Researcher: The target is a DUF4168 domain-containing protein from Flavobacteriales.

Target sequence: MKNIVFILVALITLNAFAQTDDAYTKNVKKALELYKGSPSLDLIAKDAFAKVPQNKMSNPELQKALTNAKNNAYADAISRFKEHFTADEMAEIVKDLSVKKESYSGTTNNFTRQWGISQRKYITEINELYKKFQQ

Starting minibinder: MIPLYQSDEIRIFKINMEELMVYLRDPETGKWDAFKIPYTDEIRAESNELLEYMDDESLEKLRELLIKAREESQ

Modelled complex:
């Protein structure tokens, strides 16, 4: 009976932790959608490939690589944000951005700095894809 | 333009695949100077490395890098 209770508590704890990670990731993505201080990753890719003909843009290998680049940028950003913001702090960032509160520019400065690192890595990856897939 | 970095001292924007727009604030006068430089692989790699550290020394080296790139392009 005691071992069953410990197992159930451990399973509940693991589920809560996994749920917290999902909520963190969801909040990061929502914060980045709400944040107007930088362009979206899709816009950055469109800008880089602006002069590439549409028939070359439909290349499945390019489209897969662009999707991977976006996923890599989000993964990198989530890892960096976890080093700087607790789950509660990230949720508060989403709340502030949702109501366009300007009350915490110092925290948003660190948010902007960490996102900027991930974004510049993404831009580097996008530039390499452009060189590989252009004529 | 895509903002790459913005502070009260240095602002860097990607105009396109080949060009950056750079704004540098003169610390003595407070006035901003604006210029274009080539966005080469070298500039990208060096500026990205310096921007990851974000301390005063790295920002001064970034300023020197951007000024050197301006001089080499003109």
């Amino acid at each position: 009976m005691k071992n069953i209770v410990f197992i159930l508590v451990a399973l509940i704890t693991l589920n809560a932790f996994a749920q917290t990670d999902d909520a963190y990731t969801k909040n990061v993505k929502k914060a980045l959608e709400l944040y107007k201080g930088s362009p979206s990753l899709d816009l950055i890719a469109k800008d880089a490939f602006a002069k590439v003909p549409q028939n070359k843009m439909s290349n499945p290998e390019l489209q897969k690589a662009l999707t991977n680049a976006k996923n890599n940028a989000y993964a990198d950003a989530i890892s960096r944000f976890k080093e700087h913001f607790t789950a509660d702090e990230m949720a508060e960032i989403v709340k502030d951005l949702s109501v366009k509160k300007e009350s915490y520019s110092g925290t948003t400065n660190n948010f902007t700095r960490q996102w900027g690192i991930s974004q510049r890595k993404y831009i580097t990856e996008i530039n390499e894809l452009y060189k590989k897939f252009q004529q | 333009m895509i903002p790459l970095y913005q502070s009260d001292e240095i602002r860097i924007f990607k105009i396109n695949m080949e060009e950056l727009m750079v704004y540098l604030r003169d610390p003595e006068t407070g006035k901003w100077d604006a210029f274009k430089i080539p966005y080469t692989d070298e500039i990208r790699a060096e500026s990205n490395e310096l921007l990851e550290y974000m301390d005063d020394e790295s920002l001064e080296k970034l300023r020197e890098l951007l000024i050197k790139a301006r001089e080499e392009s003109q």

Modeller: Every structure and binding effect here is computed by a prediction model, not measured.

Researcher: Tighter or looser binding after the binder swaps Met54Asp and Leu66Phe?

Modeller: Tighter, as predicted, so this mutant becomes the parent for further swaps. The starting binder has no reliable placement on the target. Now its loop residue Asp54 forms a salt bridge with target Arg113, while Phe66, in its second helix, makes no lasting contact. The charge pair is the likelier explanation, but neither swap is tested alone.

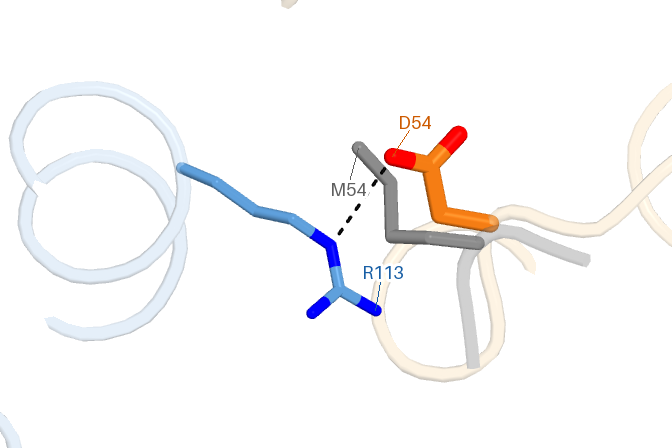
Met54Asp beside target Arg113, with the old side chain gray, the new one orange and target residues blue. Throughout, dashed lines are the polar contacts of just the one model drawn; the text goes by what most predictions agree on, which may be fewer bonds.

Researcher: Claim: the Tyr5His mutant binds better than the parent. Agree or disagree?

Modeller: Disagree; it is predicted to bind far worse. Tyr5, in the binder's first strand, only grazes target Arg120, yet with histidine the binder has no convincing placement. So light a contact hardly explains the loss; perhaps tyrosine supports the binder's fold.

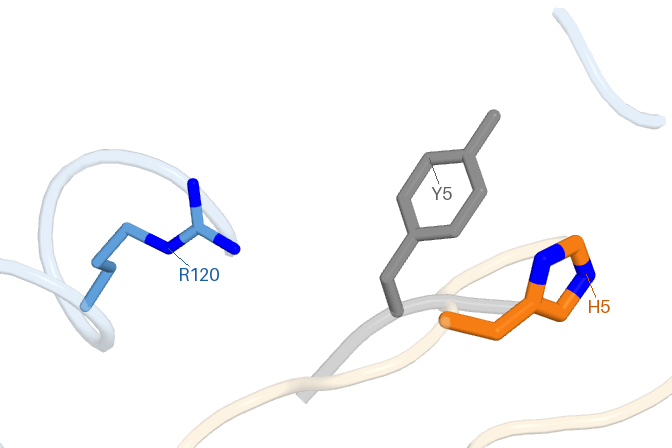
Tyr5His beside target Arg120.

Researcher: What's the effect of Glu18His on binding?

Modeller: Strongly negative in the model. Glu18 sits in a binder loop without a steady target partner, yet the mutant's docking becomes uncertain. The contacts don't explain why.

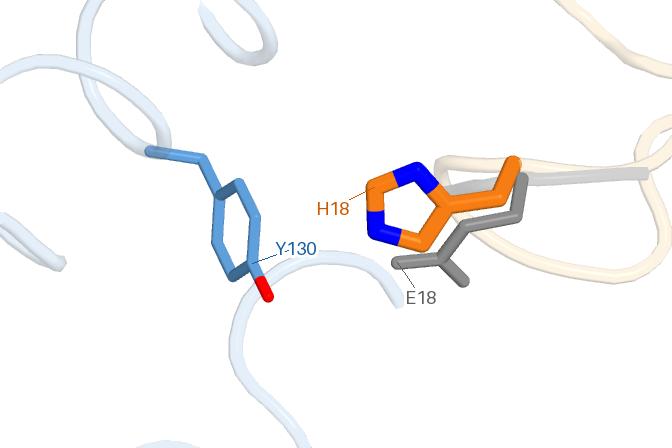
Glu18His overlaid on the parent's pose, near target Tyr130.

Researcher: Does Glu19Lys strengthen or weaken the complex?

Modeller: It weakens the predicted complex. Neither residue at this position in the binder's third strand keeps contact with the target, but the mutant docks differently. Reversing the charge may change which orientation is preferred.

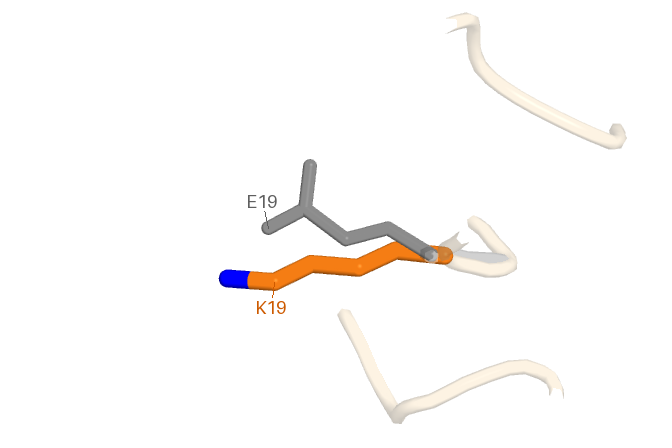
Glu19Lys, with the parent overlaid on the mutant's pose and no target residue close enough to draw.

Researcher: Tighter or looser after Glu52Tyr?

Modeller: Much looser, by prediction. Glu52, in the binder's first helix, rests against target Ile117, and with tyrosine no clear binding mode emerges. The ring may fit poorly, or the lost charge may matter.

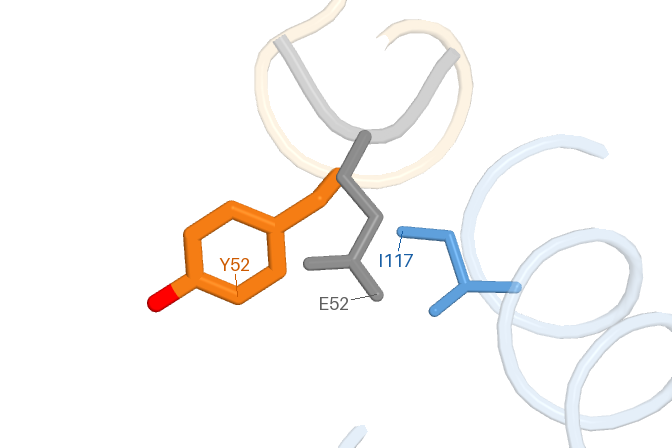
Glu52Tyr overlaid on the parent's pose, beside target Ile117.

Researcher: Suppose I claim Glu52Leu beats the parent. Do you agree?

Modeller: No, it is expected to bind far worse. Leucine looks a natural partner for target Ile117, but the docking is again unresolved. With two hydrophobic replacements failing, glutamate probably offers more than packing, perhaps its charge.

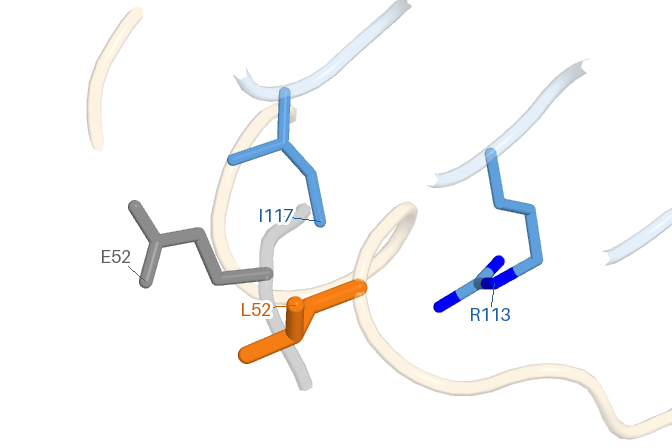
Glu52Leu with target Arg113 and Ile117.

Researcher: What does Met17Leu do to binding?

Modeller: The computed effect is strongly negative. From a binder loop, Met17 nestles against target Ala48, Asn127 and Tyr130; leucine leaves no dependable fit. Both are hydrophobic, so methionine's longer, unbranched chain may be what suits this patch.

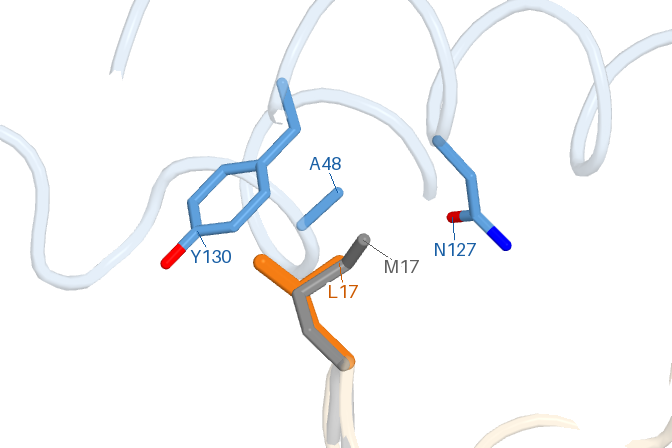
Met17Leu overlaid on the parent's pose, with target Ala48, Asn127 and Tyr130.

Researcher: Do Ile2His and Tyr39Leu together strengthen or weaken the complex?

Modeller: They weaken it greatly in the model. The binder's first-strand Ile2 lies against target Pro39, Ile44 and Asp47, while its loop residue Tyr39 just brushes target Ile123 and Asn127. The mutant cannot be placed reliably. Polar histidine may suit that largely hydrophobic patch poorly, but either swap could be responsible.

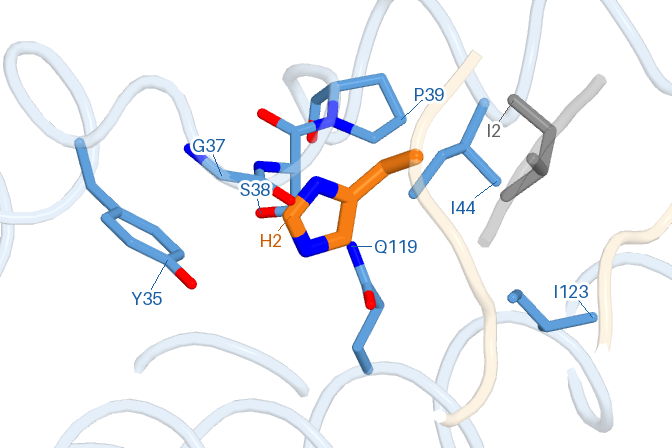
Ile2His overlaid on the parent's pose, with target residues including Ser38, Pro39 and Ile44.

Researcher: Tighter or looser with Met17Gln and Asn48Lys?

Modeller: Predicted binding is far looser, with no settled arrangement. In the parent, Met17 fills its patch around target Ala48, and first-helix Asn48 touches target Arg120 and hydrogen-bonds to target Thr124. Glutamine adds polarity and lysine brings positive charge toward an arginine; either or both could hurt.

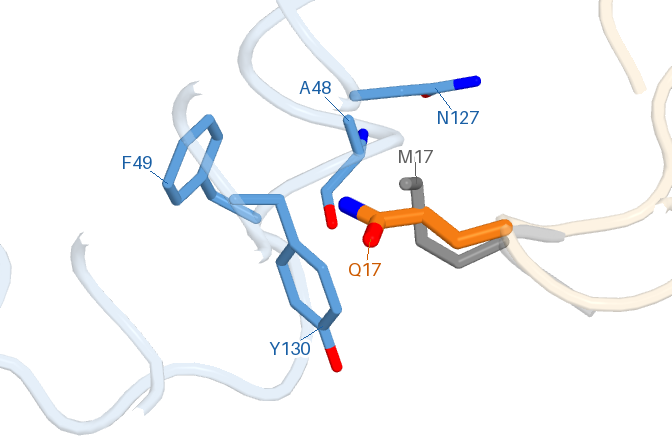
Met17Gln overlaid on the parent's pose, with target Ala48, Phe49, Asn127 and Tyr130.

Researcher: Claim: Glu18Gln makes a better binder. Agree or disagree?

Modeller: Disagree; modelled binding is far worse. Glutamine keeps nearly the shape of binder Glu18, which has no regular target contact, yet the docking becomes doubtful. That suggests the charge matters, though no contact shows how.

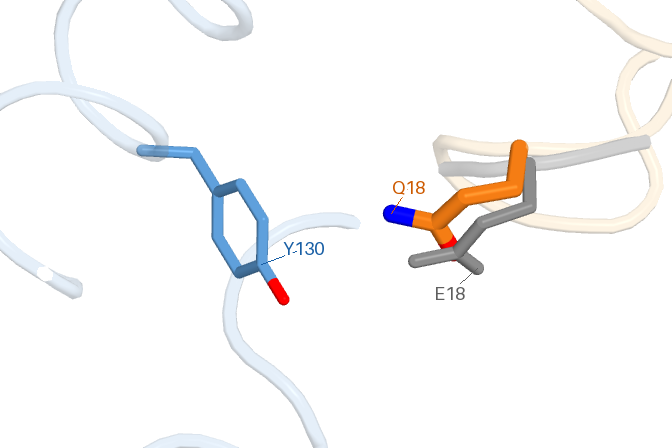
Glu18Gln overlaid on the parent's pose, near target Tyr130.

Researcher: Briefly, what's the effect of Arg44Asn?

Modeller: Very negative, the model says. Arg44, in the binder's first helix, lies along target Thr124 and Asn127, close to the like charge of target Lys131. Asparagine removes that possible repulsion but gives no credible complex. Presumably it is too short to keep the packing.

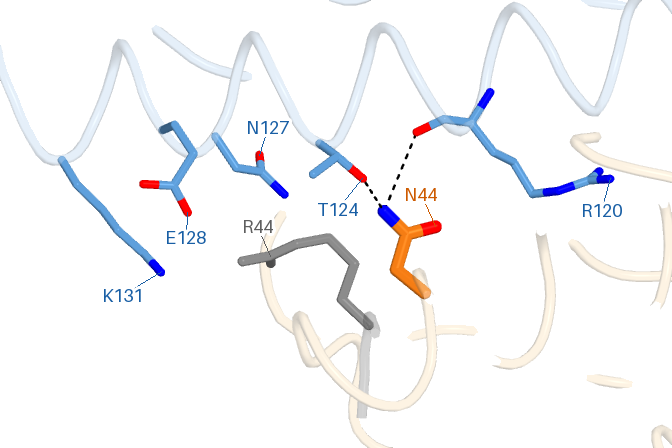
Arg44Asn with target Thr124, Asn127 and Lys131 among its neighbours.

Researcher: Does Leu51Ala strengthen or weaken the complex?

Modeller: It sharply weakens the computed complex. Leu51, in the same binder helix, presses against target Arg120; with alanine the placement is uncertain. Arginine's long stem offers a nonpolar surface that a lone methyl group probably cannot cover.

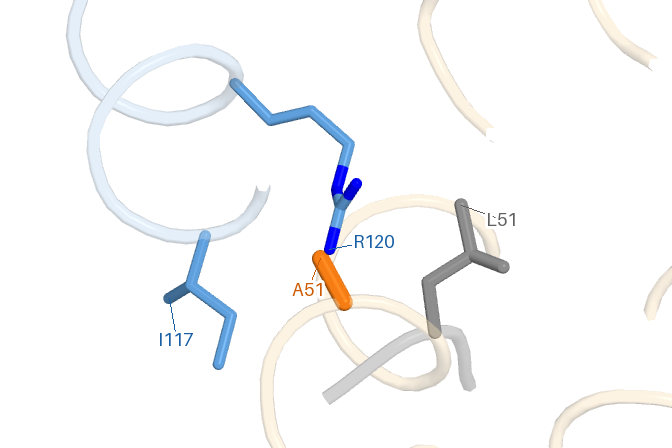
Leu51Ala overlaid on the parent's pose, with target Ile117 and Arg120.

Researcher: Tighter or looser after Glu18Leu plus Arg44His?

Modeller: Far looser in the prediction, with no clear docking. The binder gives up Glu18's charge and the arginine that reaches target Thr124 and Asn127. Other single swaps at both positions also fare badly, so either could account for this.

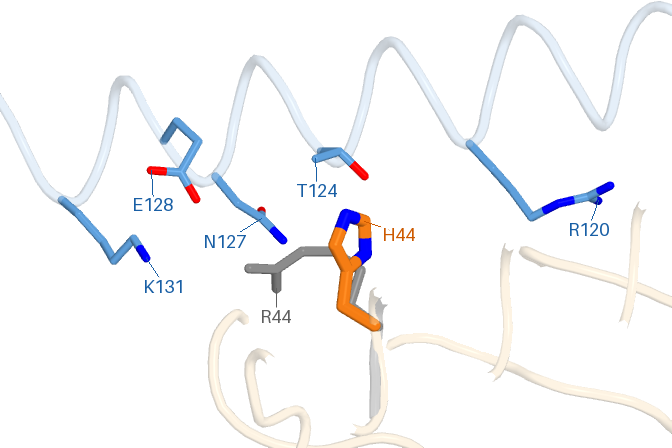
Arg44His overlaid on the parent's pose, with target residues including Thr124, Asn127 and Lys131.

Researcher: Claim: the Lys14Met mutant outdoes the parent. Agree or disagree?

Modeller: Agree, it is predicted to bind far better, and it becomes the parent. In the binder's second strand, Lys14 forms a salt bridge with target Asp47; Met14 instead sits against target Ile123. Binder Met17 also gains contact with target Ile126, while binder Arg44 gains a hydrogen bond to target Asn127 and is no longer close to target Lys131. Hydrophobic packing and these adjustments apparently outweigh the lost salt bridge.

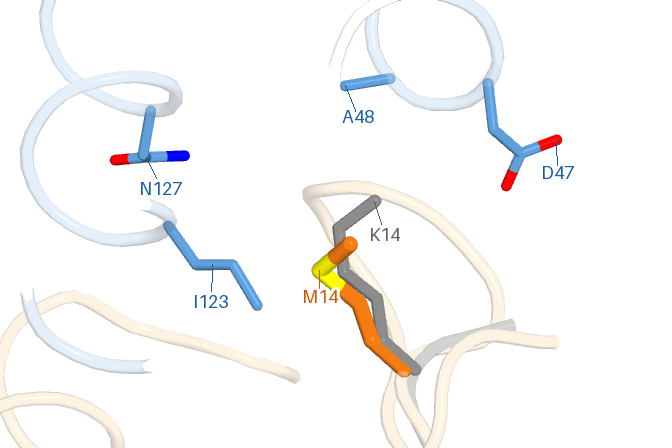
Lys14Met with target Asp47, Ala48, Ile123 and Asn127.

Researcher: What's the effect of Glu52Gly?

Modeller: Negative, as modelled. In this parent, Glu52 touches target Ile117 and makes a backbone hydrogen bond to target Arg113. Glycine loses that bond and only skims the isoleucine, although binder Met17 gains contact with target Ile123. Glycine may also loosen the helix, and like the other replacements here it removes the charge.

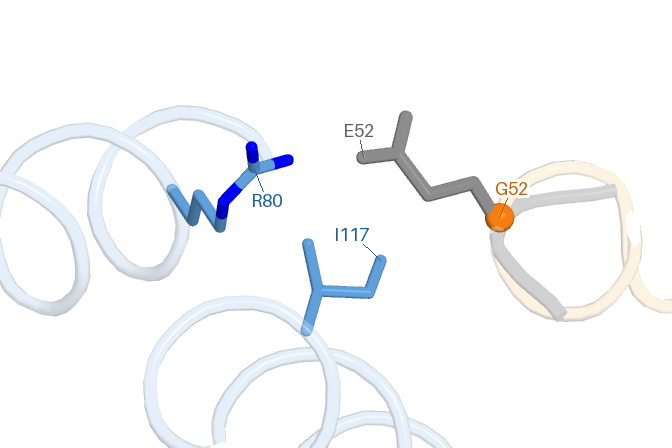
Glu52Gly with target Arg80 and Ile117.

Researcher: Does Leu4Ser strengthen or weaken the complex?

Modeller: It is expected to weaken it severely. Leu4, in the binder's first strand, makes a backbone hydrogen bond to target Arg120, and the mutant has no trustworthy placement. Serine could make the same backbone bond, so leucine's side chain may be holding the strand in position.

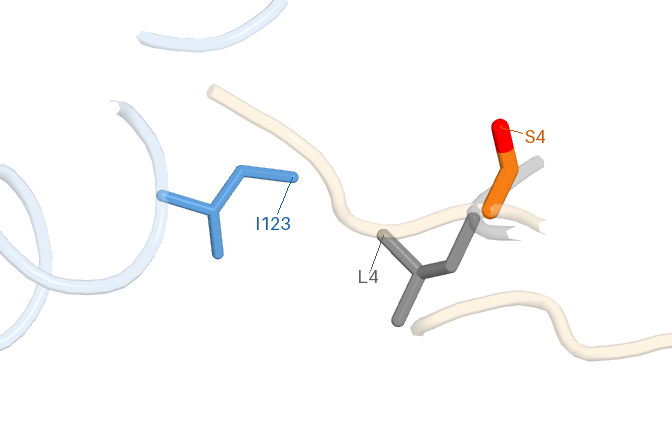
Leu4Ser overlaid on the parent's pose, near target Ile123.

Researcher: Tighter or looser after Tyr53Ile?

Modeller: Tighter in the model, and the swap is kept. Both residues, at the end of the binder's first helix, make a backbone hydrogen bond to target Arg113. Elsewhere, binder Asp41 gains a hydrogen bond to target Asn127, and binder Met17 trades target Tyr130 for Ile123. Binder Ile2 and Pro3 lose touch with target Asp47 and Pro39, respectively. The benefit seems indirect, perhaps from a small shift in how the binder sits.

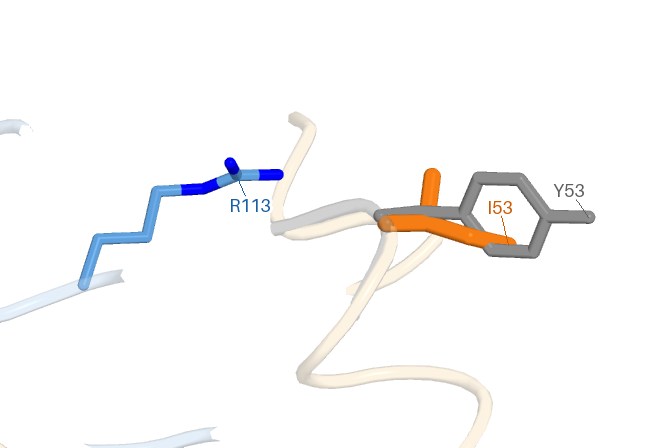
Tyr53Ile beside target Arg113.

Researcher: Which design is best overall?

Modeller: The one carrying Lys14Met, Tyr53Ile, Met54Asp and Leu66Phe. It has a confidently modelled interface and is predicted to bind far better than the start.

Its sequence: MIPLYQSDEIRIFMINMEELMVYLRDPETGKWDAFKIPYTDEIRAESNELLEIDDDESLEKLRELFIKAREESQ

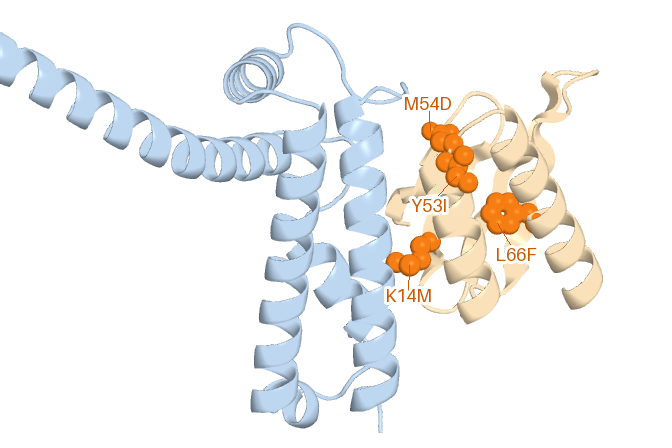
The whole final complex, with the target pale blue, the binder pale orange and side chains that differ from the start as orange spheres.

Researcher: What does this target want from a binder?

Modeller: The predictions favor hydrophobic packing flanked by polar contacts. Flexible methionines at binder positions 14 and 17 cover target Ile123, with Met17 also reaching target Ala48, Ile126 and Asn127. On the binder's first strand, nonpolar Ile2 meets target Pro39 and Ile44, and Leu4 supplies the backbone bond to target Arg120.

Along the binder's first helix, they favor long Arg44 against target Thr124 and Asn127, Asn48 hydrogen-bonded to that threonine, bulky Leu51 on target Arg120, and isoleucine over tyrosine at 53. Acidic binder residues meet the target's positive charges: in the final complex, Asp41 pairs with target Lys131, Glu52 with target Arg80, and Asp54 with target Arg113. The case for binder positions 2, 41, 48 and 54 rests on contacts or paired swaps, so it is less certain.

The predictions argue against shortening binder residues 4, 44 or 51, branching Met17, or making Glu52 hydrophobic or glycine. They also favor keeping binder Tyr5, Glu18 and Glu19, even though these touch the target little or not at all.